Client: The target is a cupin domain from Actinomycetes: MTILVEWPPGHPGLPPHRHSGPSFGYVMEGALRFELEREPERVVEAGGTFWEPGGDVIHHQDGNALSDAPTRFVVTMVCAPGQPMLTVVDEEELKERAHLRAPRPSEG

The starting minibinder has 79 residues: SKARIRLIGNPRSVLEYGNAGRNLISLVLAYSPEVKVEEDARRYLMRDFGFTREEADEVIRKAREDGYLKDGRFTLNPQ

Predicted complex (target, then binder):
Amino acid sequence: MTILVEWPPGHPGLPPHRHSGPSFGYVMEGALRFELEREPERVVEAGGTFWEPGGDVIHHQDGNALSDAPTRFVVTMVCAPGQPMLTVVDEEELKERAHLRAPRPSEG
Amino acid sequence: SKARIRLIGNPRSVLEYGNAGRNLISLVLAYSPEVKVEEDARRYLMRDFGFTREEADEVIRKAREDGYLKDGRFTLNPQ
């Protein structure tokens, strides 16, 4: 399934979540914050792509990197049969898995 | 300005894919926290995803079967 998402300026994105299958994205306009569990956050600028494997990997950040302009992107999600397309990760699990989150880029 | 999502493509194609067990309601609930009860979801699916009423009702029926409704209200994480 493919959706177009528009985040207004400074929008924080979704809470930390999972997808049951892989997702593939393309940033049409603006800049997207992109962070997966075990990987540092990066910014995907317009014209850039991103993907995520799904499964048990937590998607920590998908917000708008711009404070003064919208970000627009398309994402194609491939969902495993019988599974939800997206699951929000609760605070208890986030605490349990916090050690798997990559350090902040400035702390390396 | 508000966060927005739109379906790209034909809603019928998504439902045919979903008959293999996909659940679209998880996206609606994640992107649209104002969706609390079935009528909210029906309106959202018809307005923003372009579903017919029958198609939206099918999505809601599947969400109920998959445990997304508790005491008549949606929950983000079914069991």
């Amino acid at each position: 399934m493919t959706i177009l998402v528009e985040w207004p300026p400074g929008h924080p994105g979704l809470p930390p979540h999972r997808h049951s299958g892989p997702s593939f994205g393309y940033v049409m306009e603006g800049a997207l914050r992109f962070e997966l569990e075990r990987e540092p956050e990066r910014v995907v600028e317009a014209g850039g792509t991103f993907w995520e494997p799904g499964g048990d990997v937590i998607h920590h950040q998908d917000g708008n990197a711009l404070s003064d302009a919208p970000t627009r992107f398309v994402v194609t999600m491939v969902c495993a049969p019988g599974q939800p397309m997206l699951t929000v990760v609760d605070e208890e699990e986030l605490k349990e898995r916090a050690h798997l989150r990559a350090p902040r880029p400035s702390e390396g | 300005s508000k966060a927005r999502i739109r379906l790209i493509g034909n809603p019928r194609s998504v439902l045919e894919y979903g008959n293999a067990g996909r659940n679209l309601i998880s996206l609606v609930l994640a992107y649209s926290p104002e969706v609390k009860v079935e009528e909210d979801a029906r309106r959202y699916l018809m307005r923003d995803f372009g579903f017919t009423r029958e198609e939206a009702d099918e999505v809601i029926r599947k969400a109920r079967e998959d445990g997304y409704l508790k005491d008549g209200r949606f929950t983000l994480n079914p069991q």

Where do they meet?

Consultant: Every structure and outcome here is computed rather than measured. The binder's first strand pairs with the target strand spanning T2 to E6. Its second helix and loops cover a largely hydrophobic target surface including M1, W7, L14, M85, L86 and V88.

Client: What does A3→P do in the binder's opening loop?

Consultant: Predicted affinity is essentially unchanged, so the starting design remains the incumbent, the best so far. Proline keeps alanine's contacts with target W7 and H11 and adds P8, without evident benefit.

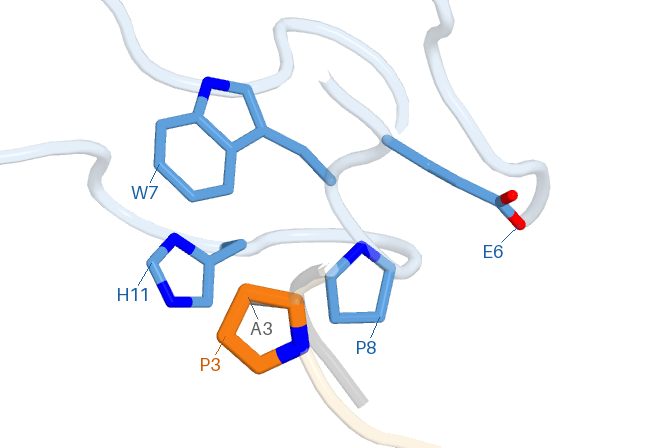
A3→P beside target E6, W7, P8 and H11, with the old side chain gray, the new one orange and target residues blue. Each close-up shows one of several predicted models, with close polar atoms joined by dashes; the text follows the consensus of the predictions, so the two can differ.

Client: And A20→L/L27→K/A30→D, in the second helix?

Consultant: Predicted affinity falls sharply, and the binder cannot be placed reliably. Its L27 originally lies against target M1, M77, M85 and L86, and its A30 against L14 and L86. Burying charges on that greasy surface is probably costly.

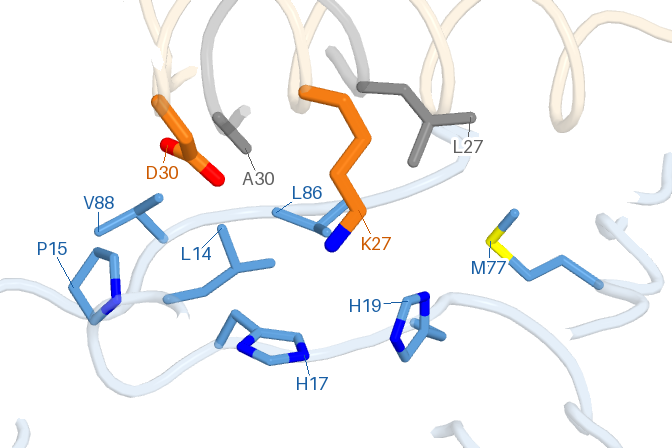
L27→K/A30→D overlaid on the earlier pose, near target L14, M77 and L86.

Client: What about I8→H, just past the first strand?

Consultant: It is predicted to impair binding. Isoleucine touches target T2, I3 and L4; histidine keeps the backbone hydrogen bond to T2 but touches only that residue. Binder V14 and L27 also lose target M1.

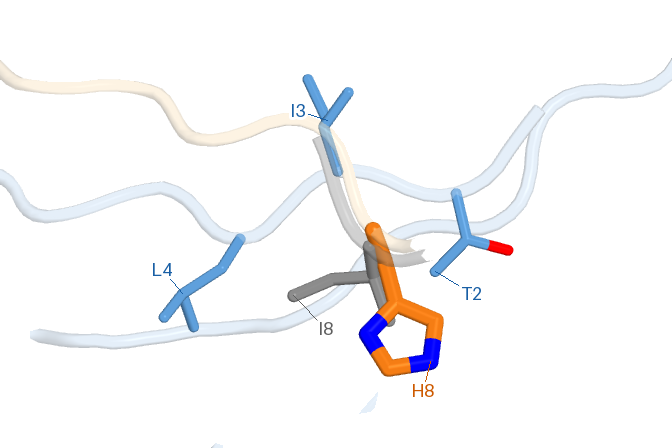
I8→H beside target T2, I3 and L4.

Client: How does R6→E/L7→V/S32→N fare?

Consultant: It comes out behind in the prediction. On the binder's strand, E6 still pairs with target L4, but the shorter V7 only grazes target M1. Binder S26 loses its hydrogen bonds, while loop position 32 stays off the interface. A new salt bridge from binder R4 to target E6 apparently cannot compensate.

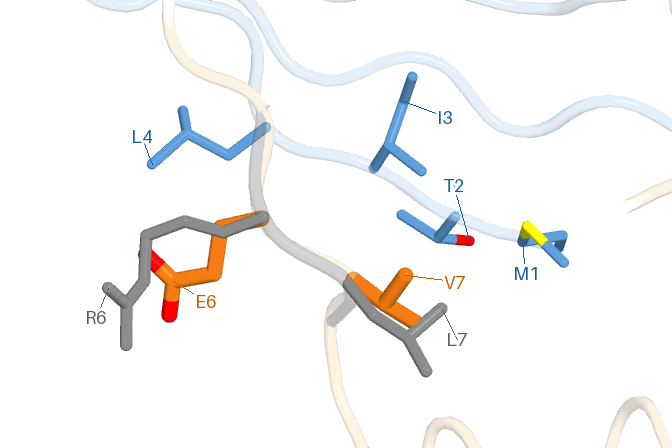
R6→E/L7→V along target M1 to L4.

Client: What happens with I8→Q?

Consultant: The predicted effect is negative. Glutamine retains target T2 and I3 but loses L4, suggesting that a polar side chain covers this leucine less well than isoleucine does.

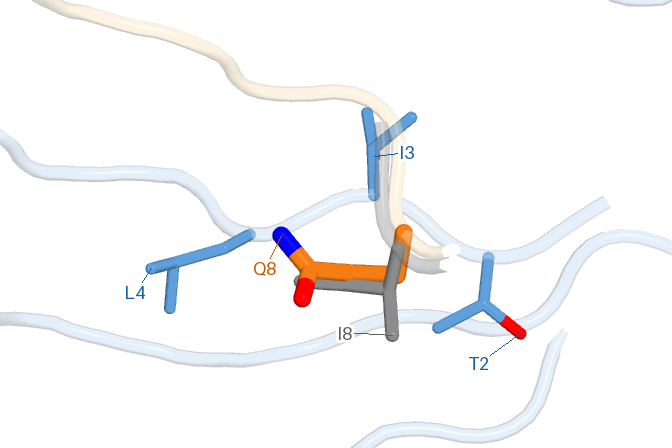
I8→Q beside target T2, I3 and L4.

Client: And E16→I/A20→S/N77→T?

Consultant: This design is expected to reduce affinity. Binder helix positions 16 and 20 make no consistent contact before or after. The likeliest cost is in the loop, where the shorter threonine loses asparagine's hydrogen bond to the backbone of target V88.

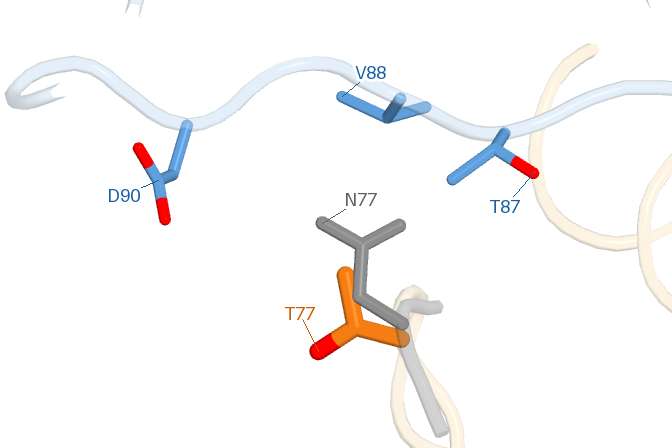
N77→T near target T87, V88 and D90.

Client: What about R4→A/R6→M/L27→M?

Consultant: Predicted affinity falls. Strand pairing survives, and binder M6 gains packing against target L4. However, M27 only brushes the hydrophobic surface where leucine nestles, and neighbouring S26 loses its bonds to target M85 and L86. A looser helix may outweigh the strand's gain.

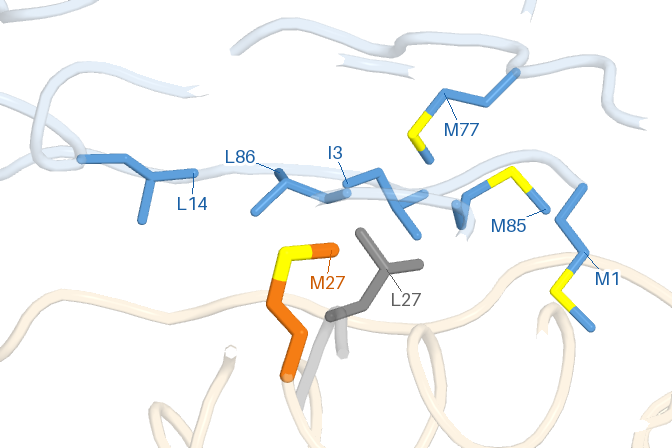
L27→M among target M1, M77, M85 and L86.

Client: How does I8→T compare?

Consultant: It comes out behind in the prediction. Threonine adds a hydrogen bond to the backbone of target T2 but gives up I3 and L4. As with histidine and glutamine, lost hydrophobic contact seems to matter.

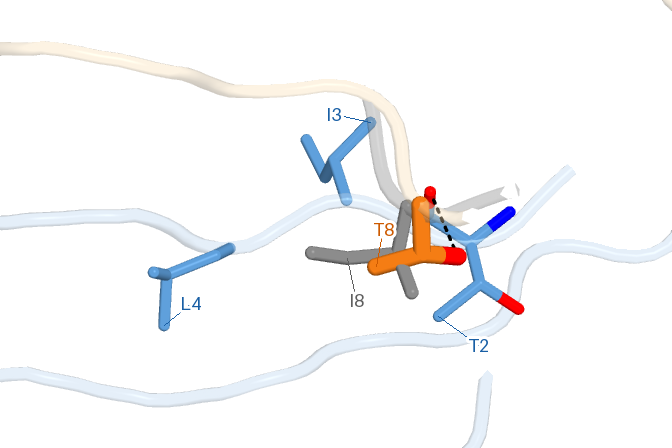
I8→T beside target T2, I3 and L4.

Client: And A20→F/A30→K/Y31→W, in and just after the second helix?

Consultant: Together they are predicted to impair binding. The binder shifts, and its F20 reaches target C79, P81 and M85. But lysine loses alanine's contacts with target L14 and L86, and tryptophan leaves target I3, V5 and W7, touching only L14 and P15. These larger side chains may not fit together.

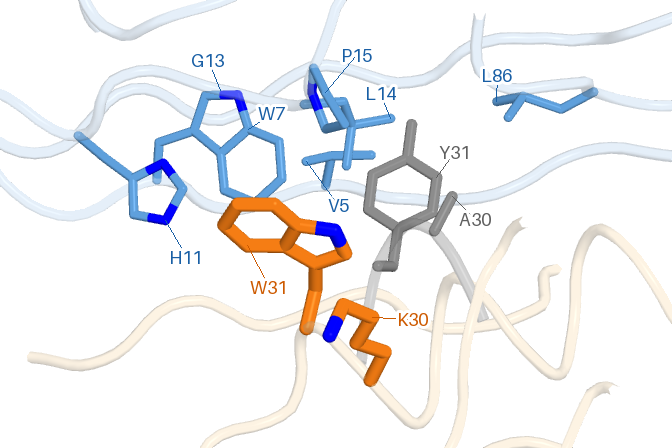
A30→K/Y31→W near target V5, W7, L14, P15 and L86.

Client: What does Y31→I do alone?

Consultant: Predicted affinity falls. Isoleucine keeps target W7 and L14 but misses I3 and V5. Both replacements lose those strand contacts, so tyrosine's shape probably matters more than hydrophobicity alone.

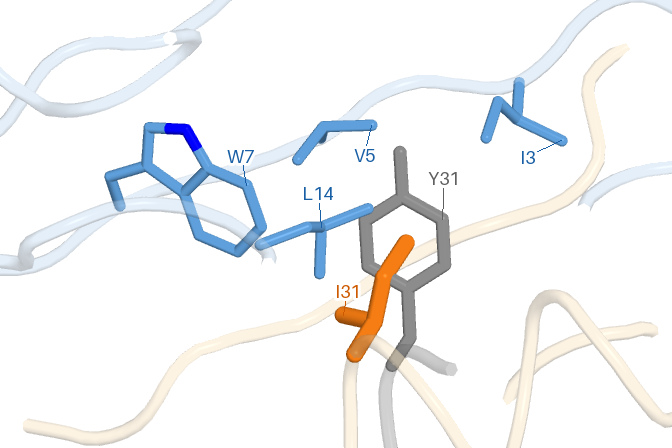
Y31→I beside target I3, V5, W7 and L14.

Client: What about R6→E/N23→Q/S26→A?

Consultant: It comes out level in the prediction, so the starting design stays. Alanine loses serine's hydrogen bonds to the backbone of target M85 and L86, but binder Q23, longer than asparagine, takes them over as the binder repositions. One helix position seems to stand in for another.

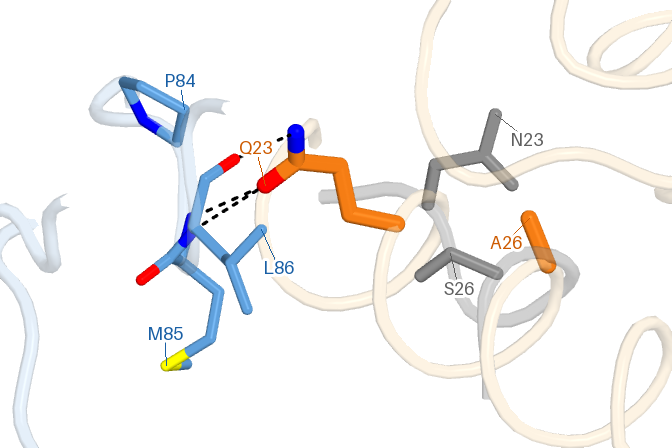
N23→Q/S26→A near target P84, M85 and L86, with the old binder overlaid on the new pose.

Client: And A3→P/N23→Q/L76→F?

Consultant: Predicted affinity rises, and this design becomes the incumbent. In the binder's late loop, leucine touches only target V88, whereas phenylalanine also covers L14, P15 and L86. With the pose adjusted, binder Q23 replaces S26 in bonding to target M85 and L86, and binder P3 adds target P8. The broad aromatic ring is a plausible contributor, but no design isolates it.

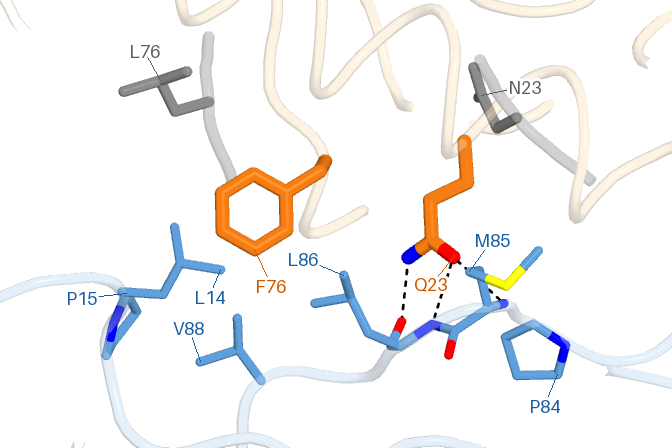
N23→Q/L76→F near target L14, P15, M85, L86 and V88, with the old binder overlaid on the new pose.

Client: With those carried forward, what does R4→E do?

Consultant: It is expected to reduce affinity. The backbone bond to target E6 persists, but two negative side chains now sit close together and probably repel.

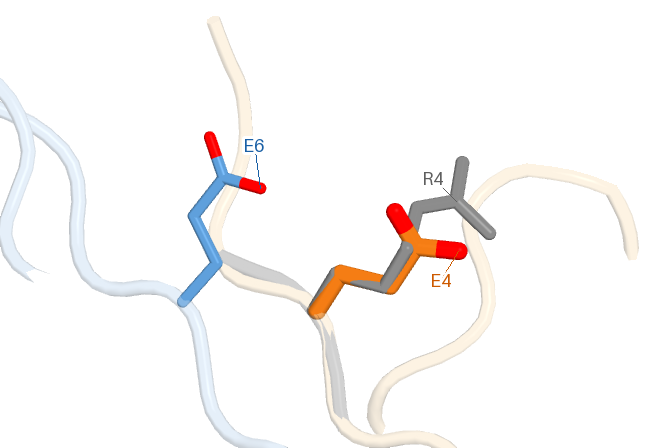
R4→E opposite target E6.

Client: How about P3→Q/L7→P/I8→V?

Consultant: The predicted effect is strongly negative, and the contacts hardly explain it. Binder V8 keeps isoleucine's partners, while Q3 loses target P8 but hydrogen-bonds to target H11. Proline, with its constrained backbone and missing amide hydrogen, may destabilize the binder's strand at position 7.

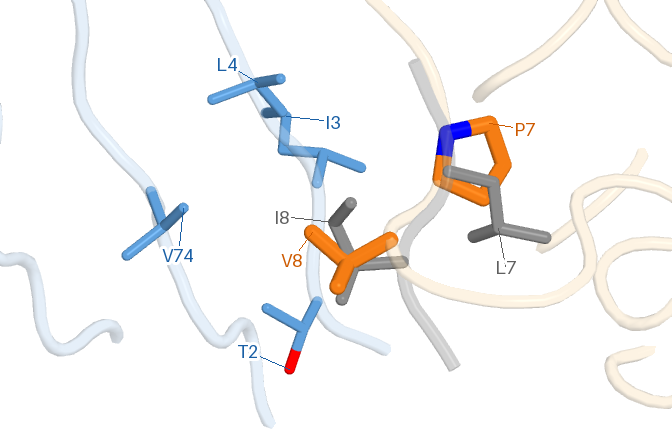
L7→P/I8→V near target T2, I3, L4 and V74.

Client: And Q23→E?

Consultant: Predicted affinity falls. Glutamine bonds to the backbone of both target M85 and L86; glutamate keeps the M85 bond and leans toward target P84. An amide can both donate and accept hydrogen bonds, which likely suits this exposed backbone better than a carboxylate.

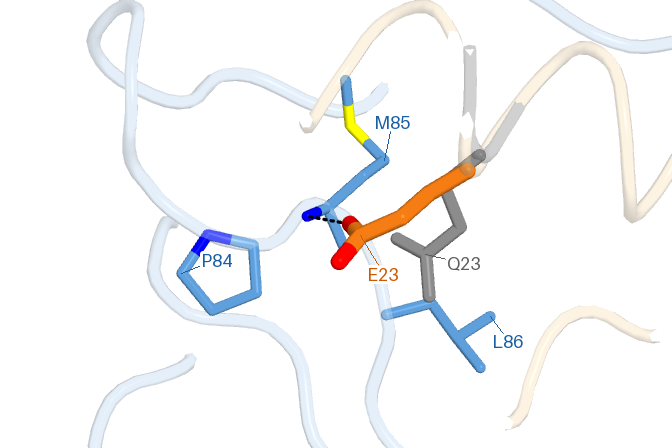
Q23→E beside target P84, M85 and L86.

Client: What does N19→P do, early in the second helix?

Consultant: It is predicted to improve binding and joins the incumbent. Asparagine has no lasting contact, whereas proline rests against target G82. Binder A20 also gains contact with target C79 and a backbone hydrogen bond to target Q83. Proline often suits a helix's first turn and may settle this one against the target loop.

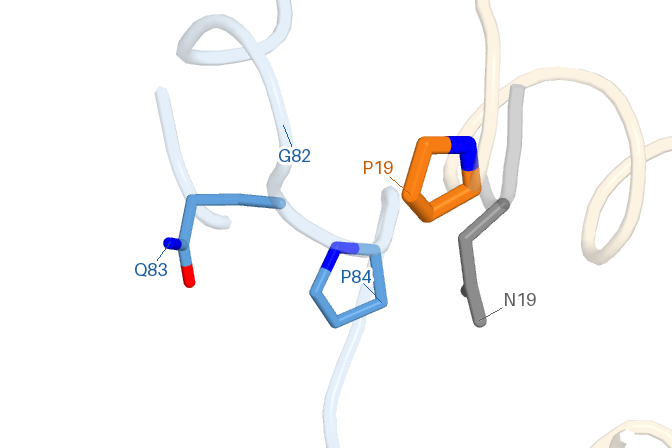
N19→P beside target G82, Q83 and P84.

Client: What about R6→W/A20→N/F76→I?

Consultant: It comes out far behind in the prediction. Tryptophan adds packing with target L4 and E6, but the binder shifts. Its N20 loses target C79, Q83 and M85, its I76 retains only target V88, and its Q23 loses the bond to target M85. These losses probably share the blame.

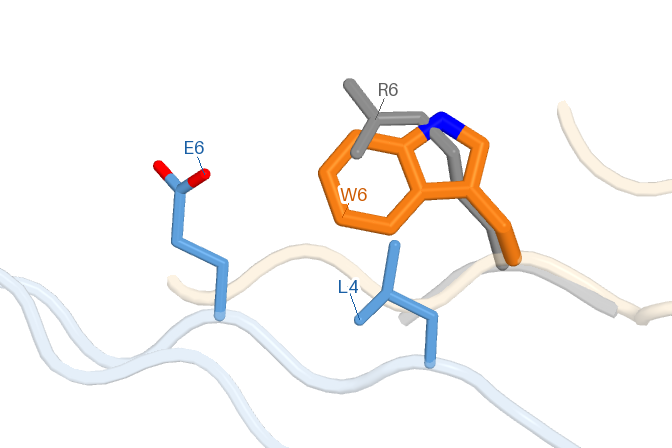
R6→W beside target L4 and E6.

Client: Which design is best overall?

Consultant: The one carrying A3→P/N19→P/N23→Q/L76→F, which comes out far ahead of the start in the prediction: SKPRIRLIGNPRSVLEYGPAGRQLISLVLAYSPEVKVEEDARRYLMRDFGFTREEADEVIRKAREDGYLKDGRFTFNPQ

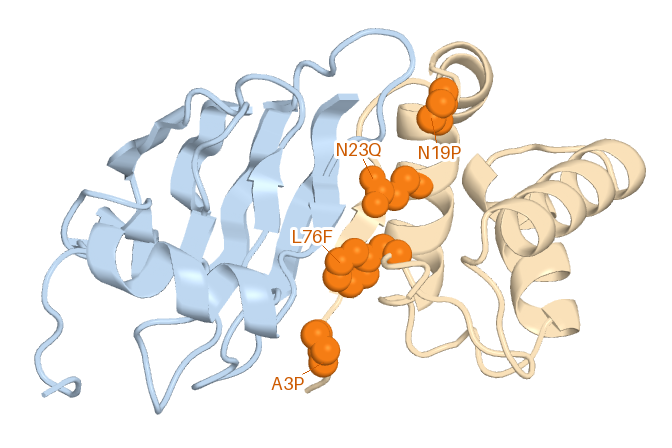
The final complex, with the target pale blue, the binder pale orange and the substituted side chains as orange spheres.

Client: So what does this target want from a binder?

Consultant: The predictions favor a strand whose positions 4, 6 and 8 pair with target E6, L4 and T2, with branched hydrophobic side chains at binder positions 5 and 8. In the second helix, they favor proline at 19, a small alanine at 20 and glutamine at 23 to meet the target's backbone. Binder Y17 and L24 cover target M1, while aromatic Y31 and F76 together cover target W7, L14, P15, L86 and V88.

They argue against acidic residues at binder positions 4 and 23, polar ones at 8, and isoleucine at 31. Less certainly, because those substitutions come in groups, they also disfavor charges at 27 and 30, proline within the strand, and a smaller side chain at 76.